Mutational analysis of a minibinder against a Clostridium Uma2 family endonuclease

A tryptophan on a strand marks the site examined here on the target, a Uma2 family endonuclease from Clostridium. The site also includes an isoleucine, a tyrosine and loops rich in charged residues.

Target sequence: MCLPFPSIEHQRVLLNIAAEFRNYFRGKPCEVFISPLDLWLINKEKTLNFKVQRGLMLICDKAGLRESAYYGVPILIIEIISPSNQSHDRIRKYNTYMEFGVKEYWIVNPKLKTIEVYVLKEGEYKQNGVYNGCNSAVSPSFDELEIHLKEIFSE

Starting 67-residue minibinder: DTLEKRIDRAFEKRPELRERIEEAGDKRLMKRANDVFYRFVEAHKKGAPEKTLQKYFDQVDEIEREL

Structure prediction before any mutation:
Amino acid sequence: MCLPFPSIEHQRVLLNIAAEFRNYFRGKPCEVFISPLDLWLINKEKTLNFKVQRGLMLICDKAGLRESAYYGVPILIIEIISPSNQSHDRIRKYNTYMEFGVKEYWIVNPKLKTIEVYVLKEGEYKQNGVYNGCNSAVSPSFDELEIHLKEIFSE
Amino acid sequence: DTLEKRIDRAFEKRPELRERIEEAGDKRLMKRANDVFYRFVEAHKKGAPEKTLQKYFDQVDEIEREL
């Protein structure tokens, strides 16, 4: 069974976000990776294989980068959801990223043209913002990282 | 073998060992394997010298022999 290709809308949104992140992190020690990427999350108690297929990852600790997978915990993960995403799958990912210590988790909804930003504080995600319209999404972890929603959701 | 190749092999062996330990149903060995791999990754991240990493390579071999 072949995996479905992402929609044009999905590809457009992913490219636009990746370009903004790539521009911001040019010359900085962190690197932006887009899906698909094989991810091996690890903490003291367990390791979980997880394939990110609909978004991007920001990796600042590059020692775990191998030829075809990352072994470690990305500092930031962005997922671009679709109407077919099940709510239990989104809850599972949210809890997994929180458990392994992904510092920022961004949920991008192309249909609603919104971005939700969660930041990890004392082991729990706290919503840092919900952005829409002509707003700019901001990262609590990276000063002056500003993502203009109209650049992301442009048609 | 060069240190980099031994590091690559350790990363590549982790999925294989995880599958074998799961098939054996050995939860204690699974926890030990995870701890060894976690500490290996942390040591490598901090640029630990070859002598330190060798301890983890040896521990992975011990786990494999128990299977």
């Amino acid at each position: 069974m072949c995996l479905p290709f992402p929609s044009i809308e999905h590809q457009r949104v992913l490219l636009n976000i990746a370009a903004e992140f790539r521009n911001y992190f040019r010359g900085k020690p962190c690197e932006v990776f887009i899906s698909p990427l094989d991810l091996w999350l690890i903490n003291k108690e367990k390791t979980l294989n997880f394939k990110v297929q609909r978004g991007l990852m920001l990796i600042c600790d590059k020692a775990g980068l191998r030829e075809s997978a990352y072994y470690g915990v990305p500092i930031l993960i962005i997922e671009i959801i679709s109407p077919s995403n099940q709510s239990h799958d989104r809850i599972r990912k949210y809890n997994t990223y929180m458990e392994f210590g992904v510092k920022e988790y961004w949920i991008v909804n192309p249909k609603l043209k919104t971005i939700e930003v969660y930041v990890l504080k004392e082991g729990e995600y706290k919503q840092n913002g919900v952005y829409n319209g002509c707003n700019s999404a901001v990262s609590p972890s990276f000063d002056e990282l500003e993502i203009h929603l109209k650049e992301i959701f442009s048609e | 073998d060069t240190l980099e190749k031994r590091i690559d092999r350790a990363f590549e062996k982790r999925p294989e060992l995880r599958e074998r330990i799961e098939e054996a149903g050995d939860k204690r060995l699974m926890k030990r394997a995870n701890d060894v791999f976690y500490r290996f990754v942390e040591a490598h991240k901090k640029g630990a010298p070859e002598k330190t990493l060798q301890k983890y390579f040896d521990q992975v071999d011990e786990i494999e022999r128990e299977l």

All structures and outcomes described here are computed predictions, unverified by experiment. Each trial makes one mutation in the working design, the best binder so far.

Trial 1. Y38W enlarges an aromatic residue on binder helix 2. The starting design has no reliable placement on the target, so the tyrosine's contacts are unknown. The variant's predicted affinity decreases. It is not reliably placed either, leaving the result unexplained.

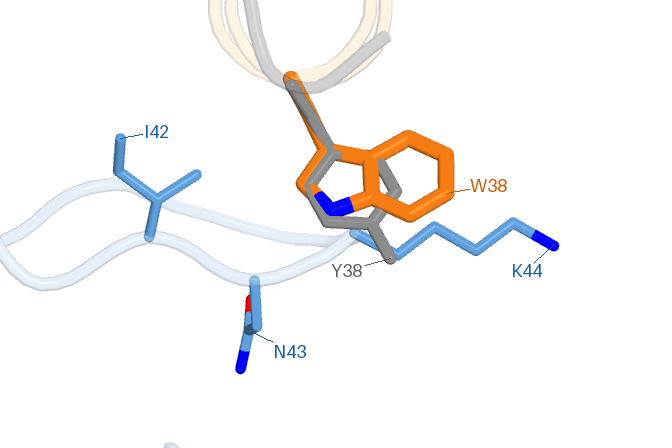
Y38W near target I42, N43 and K44, with the old side chain gray, the new one orange and target residues blue. Only one of the repeated predictions is pictured each time, with dashes for its possible hydrogen bonds; some don't hold up in repeat predictions, and the text doesn't count them.

Trial 2. F37Q replaces a helix 2 phenylalanine of unknown contacts with an amide. With F37Q, the binder is expected to bind less avidly. The complex remains too uncertain to suggest why.

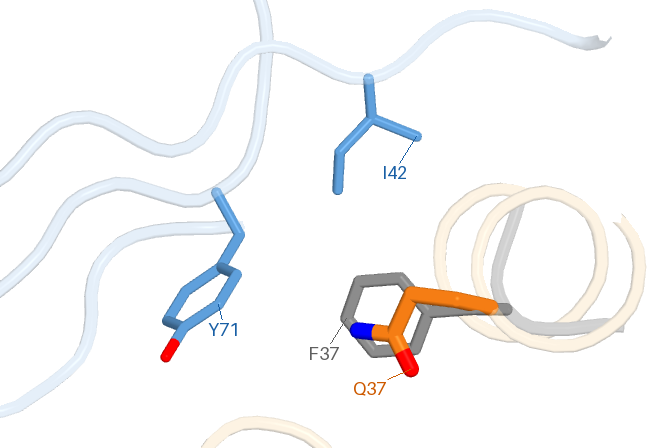
F37Q with target I42 and Y71.

Trial 3. N34S shortens a polar helix 2 residue whose partners are also undefined. The binder's modelled grip is thereby loosened. No dependable contacts emerge to account for this.

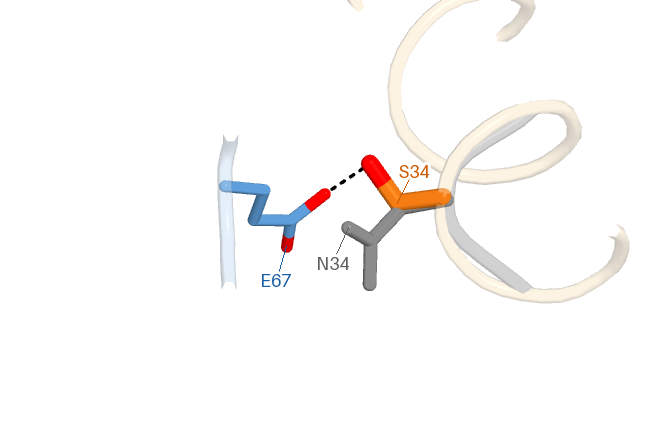
N34S with target E67, the old binder laid onto the new pose.

Trial 4. F11D puts an acid in place of a helix 1 phenylalanine, again without assignable contacts. Against the working design, predicted binding is weaker. The placement stays unresolved, and the starting sequence is retained.

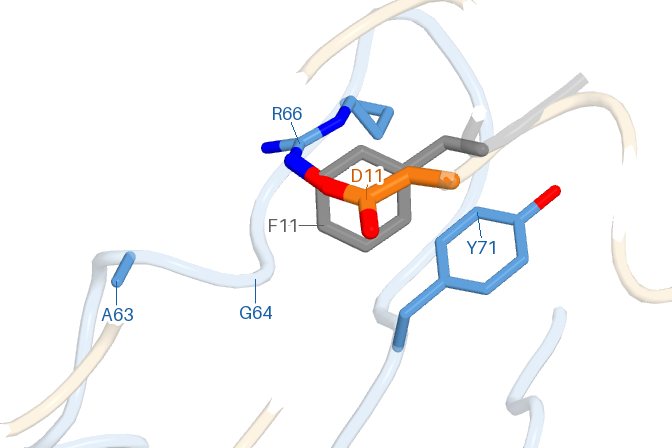
F11D with target A63, G64, R66 and Y71.

Trial 5. N34Q lengthens the helix 2 asparagine, which has no established partners, by one methylene. The variant's predicted affinity increases. The binder now adopts a defined pose, in which Q34 hydrogen-bonds to the backbone of target N43, K46 and T47 and to the T47 side chain, and rests against E45 and K46. The extra reach probably lets the amide, both a donor and an acceptor, pair with this loop and its flanks. N34Q is carried forward.

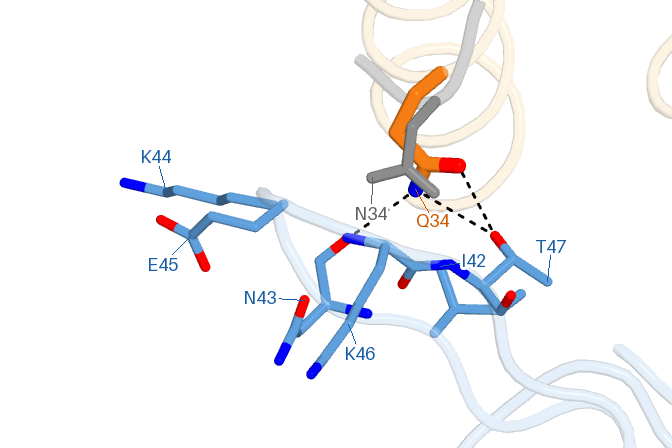
N34Q with target I42 through T47.

Trial 6. Q34W substitutes an indole for the amide bonded to target N43, K46 and T47. With Q34W, the binder is expected to bind far less avidly. The defined pose disappears, plausibly because the bulky ring cannot reproduce those hydrogen bonds.

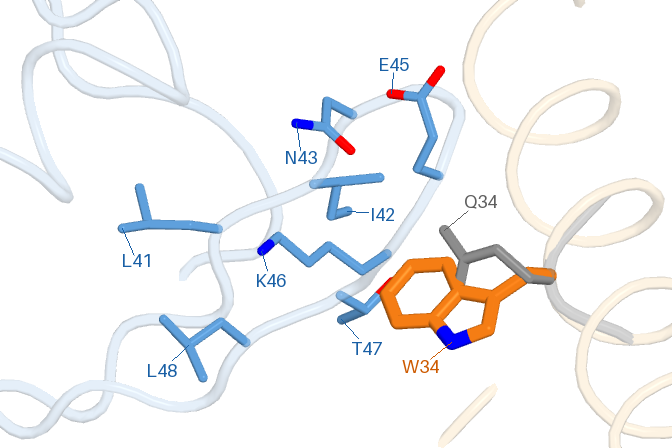
Q34W laid onto the earlier pose, with target L41 through L48.

Trial 7. F11Y adds a hydroxyl to the helix 1 ring that lies against target R66 and Y71. The modelled grip is thereby tightened. Y11 keeps both contacts and also reaches target G64, although binder F37 leaves Y71 and binder H44 loses its hydrogen bond to the backbone of target A63. Broader coverage of this loop may explain the gain. F11Y joins N34Q in the working design.

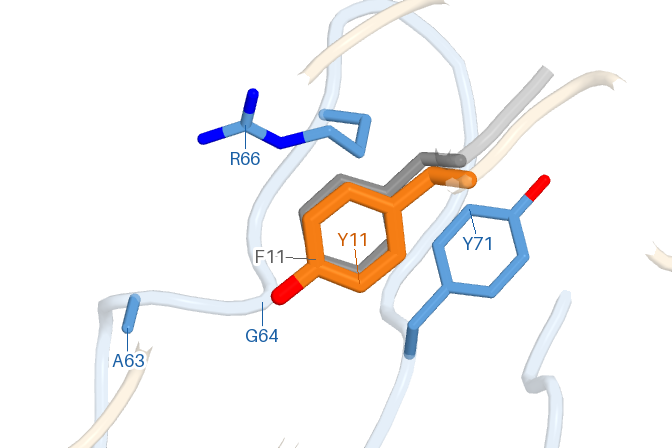
F11Y with target A63, G64, R66 and Y71.

Trial 8. Y11T exchanges the ring touching target G64, R66 and Y71 for a small, branched alcohol. Against the working design, predicted binding is far weaker. The binder can no longer be placed reliably, suggesting that a hydroxyl is of little use without the aromatic ring.

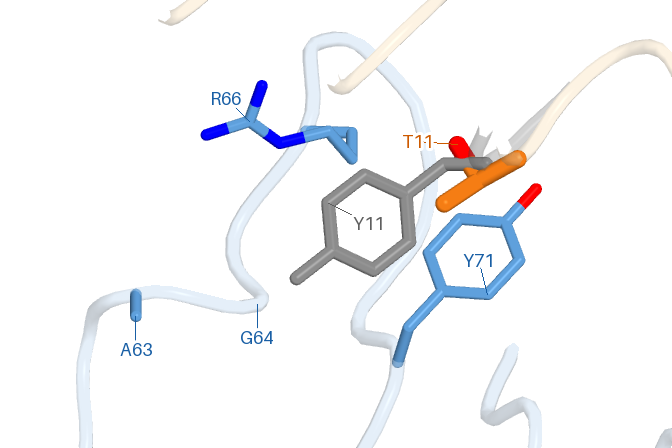
Y11T laid onto the earlier pose, with target G64, R66 and Y71.

Trial 9. R18F replaces a helix 1 arginine that only grazes target T47. The variant's predicted affinity is roughly maintained. F18 finds no lasting partner, while binder R14 gains packing and a hydrogen bond with T47. Position 18 appears to contribute little at this stage, and the working design keeps R18.

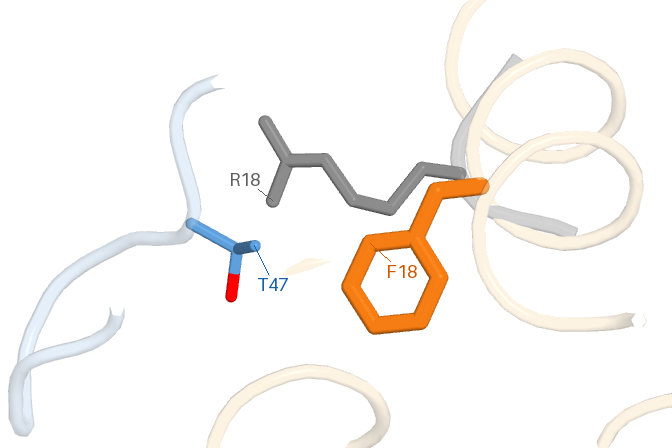
R18F with target T47.

Trial 10. Q34L puts a hydrocarbon of similar size in place of the amide bonded to target N43, K46 and T47. With Q34L, the binder is expected to bind far less avidly. No reliable pose remains, which suggests that filling the space cannot substitute for hydrogen bonding.

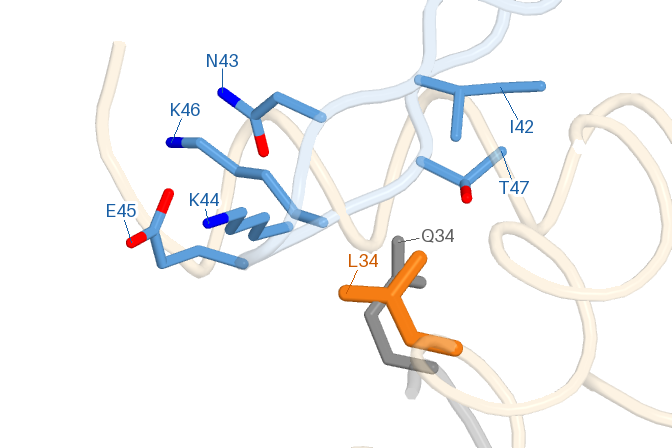
Q34L laid onto the earlier pose, with target I42 through T47.

Trial 11. Q34E converts the same loop-binding amide to a carboxylate of nearly identical shape. The modelled grip is thereby loosened. E34 still touches target K46 and bonds to T47, but loses the backbone bonds to N43 and K46, probably because it cannot donate hydrogen bonds. A new backbone hydrogen bond from binder Y11 to target Y71, and contact between binder K45 and target A63, do not compensate.

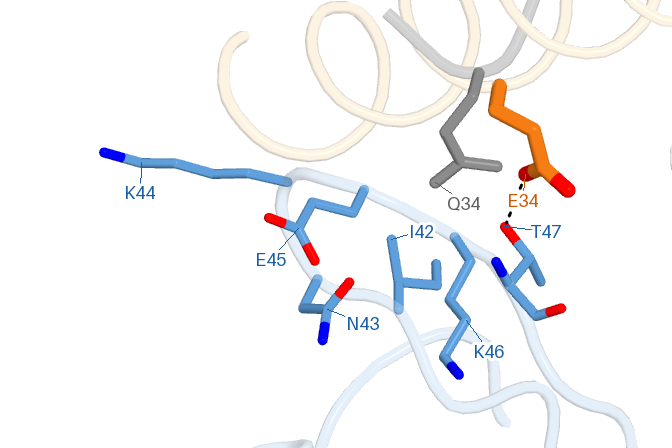
Q34E with target I42 through T47.

Trial 12. Y38W is now made in the F11Y/N34Q design, where the tyrosine lies against target N43 and K44. Against the working design, predicted binding is far stronger. W38 keeps those contacts and extends to target I42, whose hydrophobic side chain likely suits the larger ring. Binder E4 and I7 gain contacts with target R66, and binder R14 bonds to the N43 backbone, while Q34 gives up its bonds to N43 and K46. Y38W is carried forward. The contrast with trial 1 suggests that the indole helps only once other residues establish the pose.

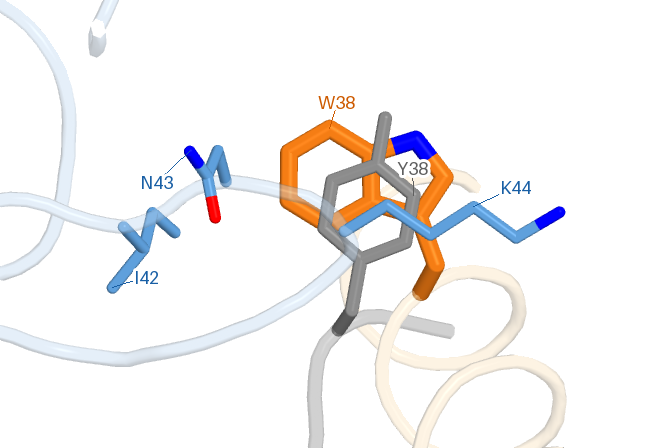
Y38W with target I42, N43 and K44.

Trial 13. V41A trims a helix 2 valine that sits against target I42. The variant's predicted affinity decreases sharply. Its placement becomes uncertain, consistent with alanine being too short to maintain an important hydrophobic contact.

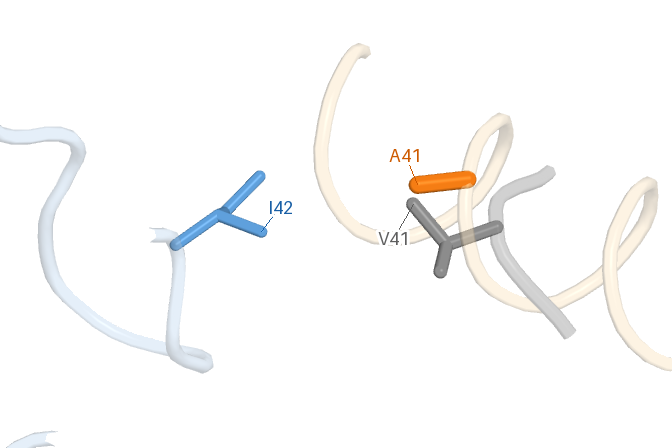
V41A with target I42.

Trial 14. V41Q replaces that valine on target I42 with a longer, polar residue. With V41Q, the binder is expected to bind far less avidly. Q41 hydrogen-bonds to the backbone of target Y71 but leaves I42, and the contacts that binder E4, I7 and R14 gained in trial 12 are lost. The new bond seems a poor exchange for nonpolar packing.

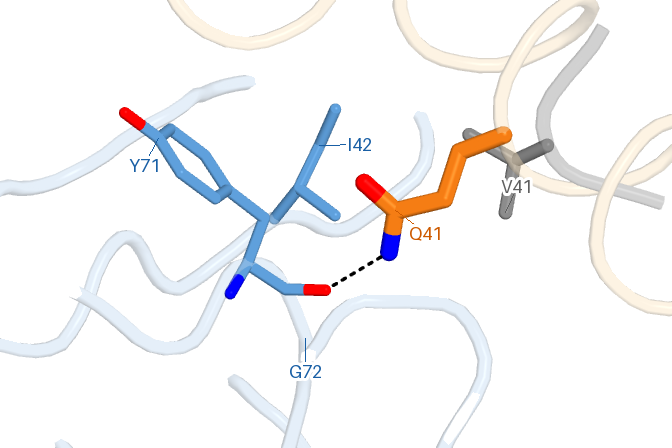
V41Q with target I42, Y71 and G72.

Trial 15. Q34W is repeated with W38 present, where the glutamine touches target K44 and E45 and bonds to the E45 backbone. The modelled grip is greatly loosened. The pose is again unresolved, so the indole appears to fit this loop poorly in either background.

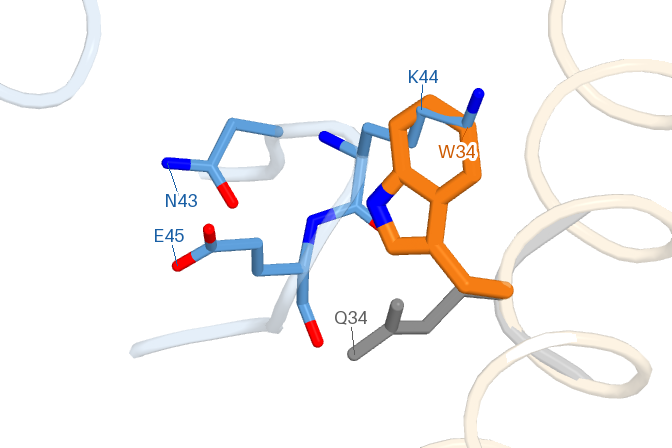
Q34W laid onto the earlier pose, with target N43, K44 and E45.

Trial 16. R14E reverses the charge of a helix 1 arginine that hydrogen-bonds to the backbone of target N43, K44 and K46, lies along K46 and bonds to T47. Against the working design, predicted binding is far weaker. E14 merely brushes T47. Binder Q34 regains its bonds to N43 and K46, but binder E4 and I7 lose contacts with target R66, and binder P15 leaves T47. A carboxylate cannot donate to backbone carbonyls as arginine does, and may repel them.

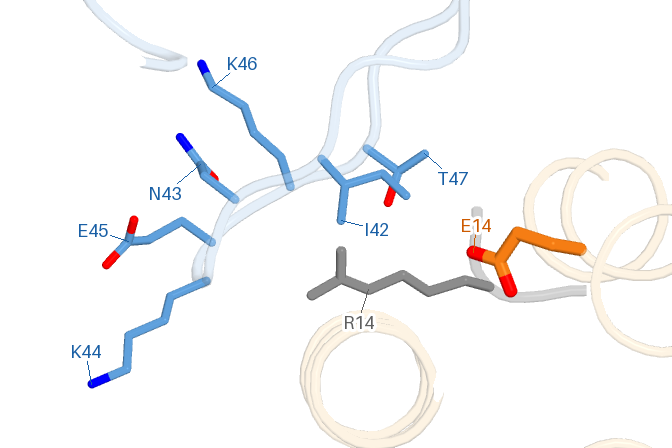
R14E with target I42 through T47.

Trial 17. Y11L substitutes an aliphatic side chain for the ring resting on target R66 and Y71. The variant's predicted affinity decreases sharply, and no dependable pose is found. Together with the aspartate and threonine results, this suggests that the flat groups of R66 and Y71 favor an aromatic partner.

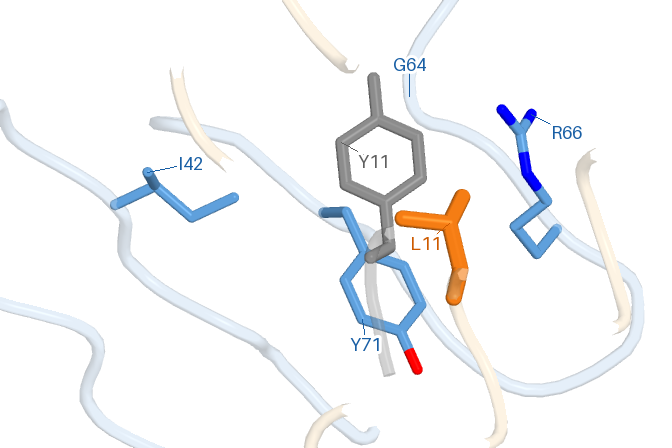
Y11L with target I42, G64, R66 and Y71.

Trial 18. R14L replaces the arginine bonded to target N43, K44, K46 and T47 with a nonpolar residue. With R14L, the binder is expected to bind less avidly. L14 makes no persistent contact. Binder Q34 again bonds to N43 and K46, and binder R18 meets T47, but the same E4, I7 and P15 contacts are lost as with R14E. The penalty may be milder because leucine removes the donors without adding a negative charge.

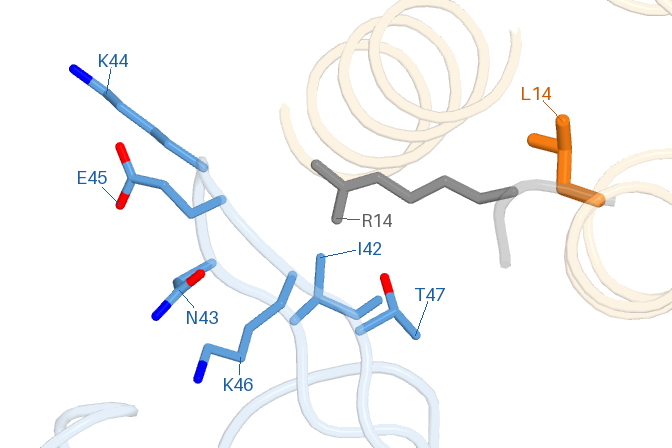
R14L with target I42 through T47.

Trial 19. Q34N restores the original, shorter amide at the position contacting target K44 and E45. The modelled grip is greatly loosened. N34 still touches E45 and bonds to its backbone but no longer meets K44, and the contacts that binder E4, I7 and R14 gained in trial 12 disappear. Glutamine's length may allow both helices to sit on the target together.

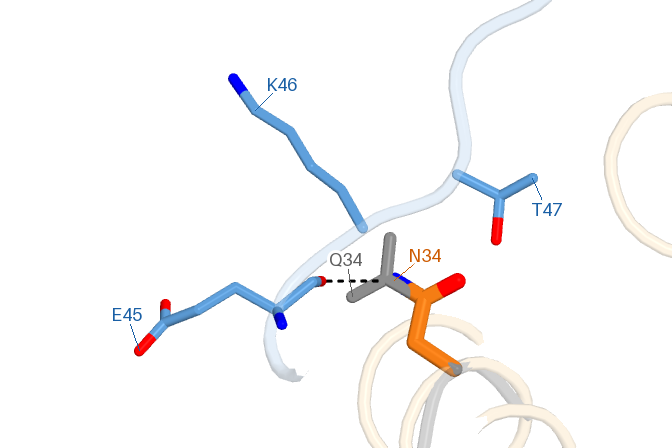
Q34N with target E45, K46 and T47, the old binder laid onto the new pose.

The best design is F11Y/N34Q/Y38W, from trial 12. It is predicted to bind far more strongly than the starting design, and its interface is modelled with confidence.

Final sequence: DTLEKRIDRAYEKRPELRERIEEAGDKRLMKRAQDVFWRFVEAHKKGAPEKTLQKYFDQVDEIEREL

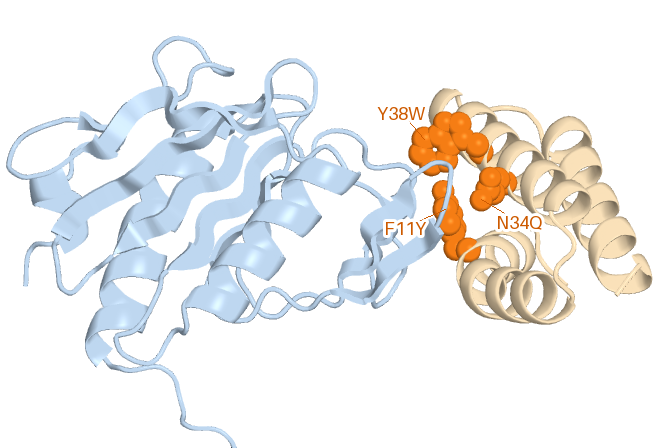
The final complex, with the target pale blue, the binder pale orange and the side chains changed by F11Y/N34Q/Y38W as orange spheres.

The predictions favor a binder that combines hydrophobic packing with hydrogen bonds to the target's backbone. Target I42 is covered by binder F37, W38 and V41. A large aromatic residue is preferred at position 38 once Y11 and Q34 are present, and valine is preferred at 41 over a smaller or polar residue. Target R66 and Y71 favor an aromatic ring at binder position 11, with tyrosine ahead of phenylalanine. The target segment from N43 to T47 favors long side chains that donate hydrogen bonds, namely arginine at binder position 14 and glutamine at 34.

Around this core, binder E4 and D8 form modelled salt bridges with target R66, as does binder D35 with target K44, although no trial tests them directly. Position 18 appears tolerant in the one background tried. The predictions disfavor removing the ring at 11, placing an acidic or nonpolar residue at 14, and making 34 shorter, bulkier, nonpolar or acidic. They also favor retesting a rejected mutation once the binder has a defined pose.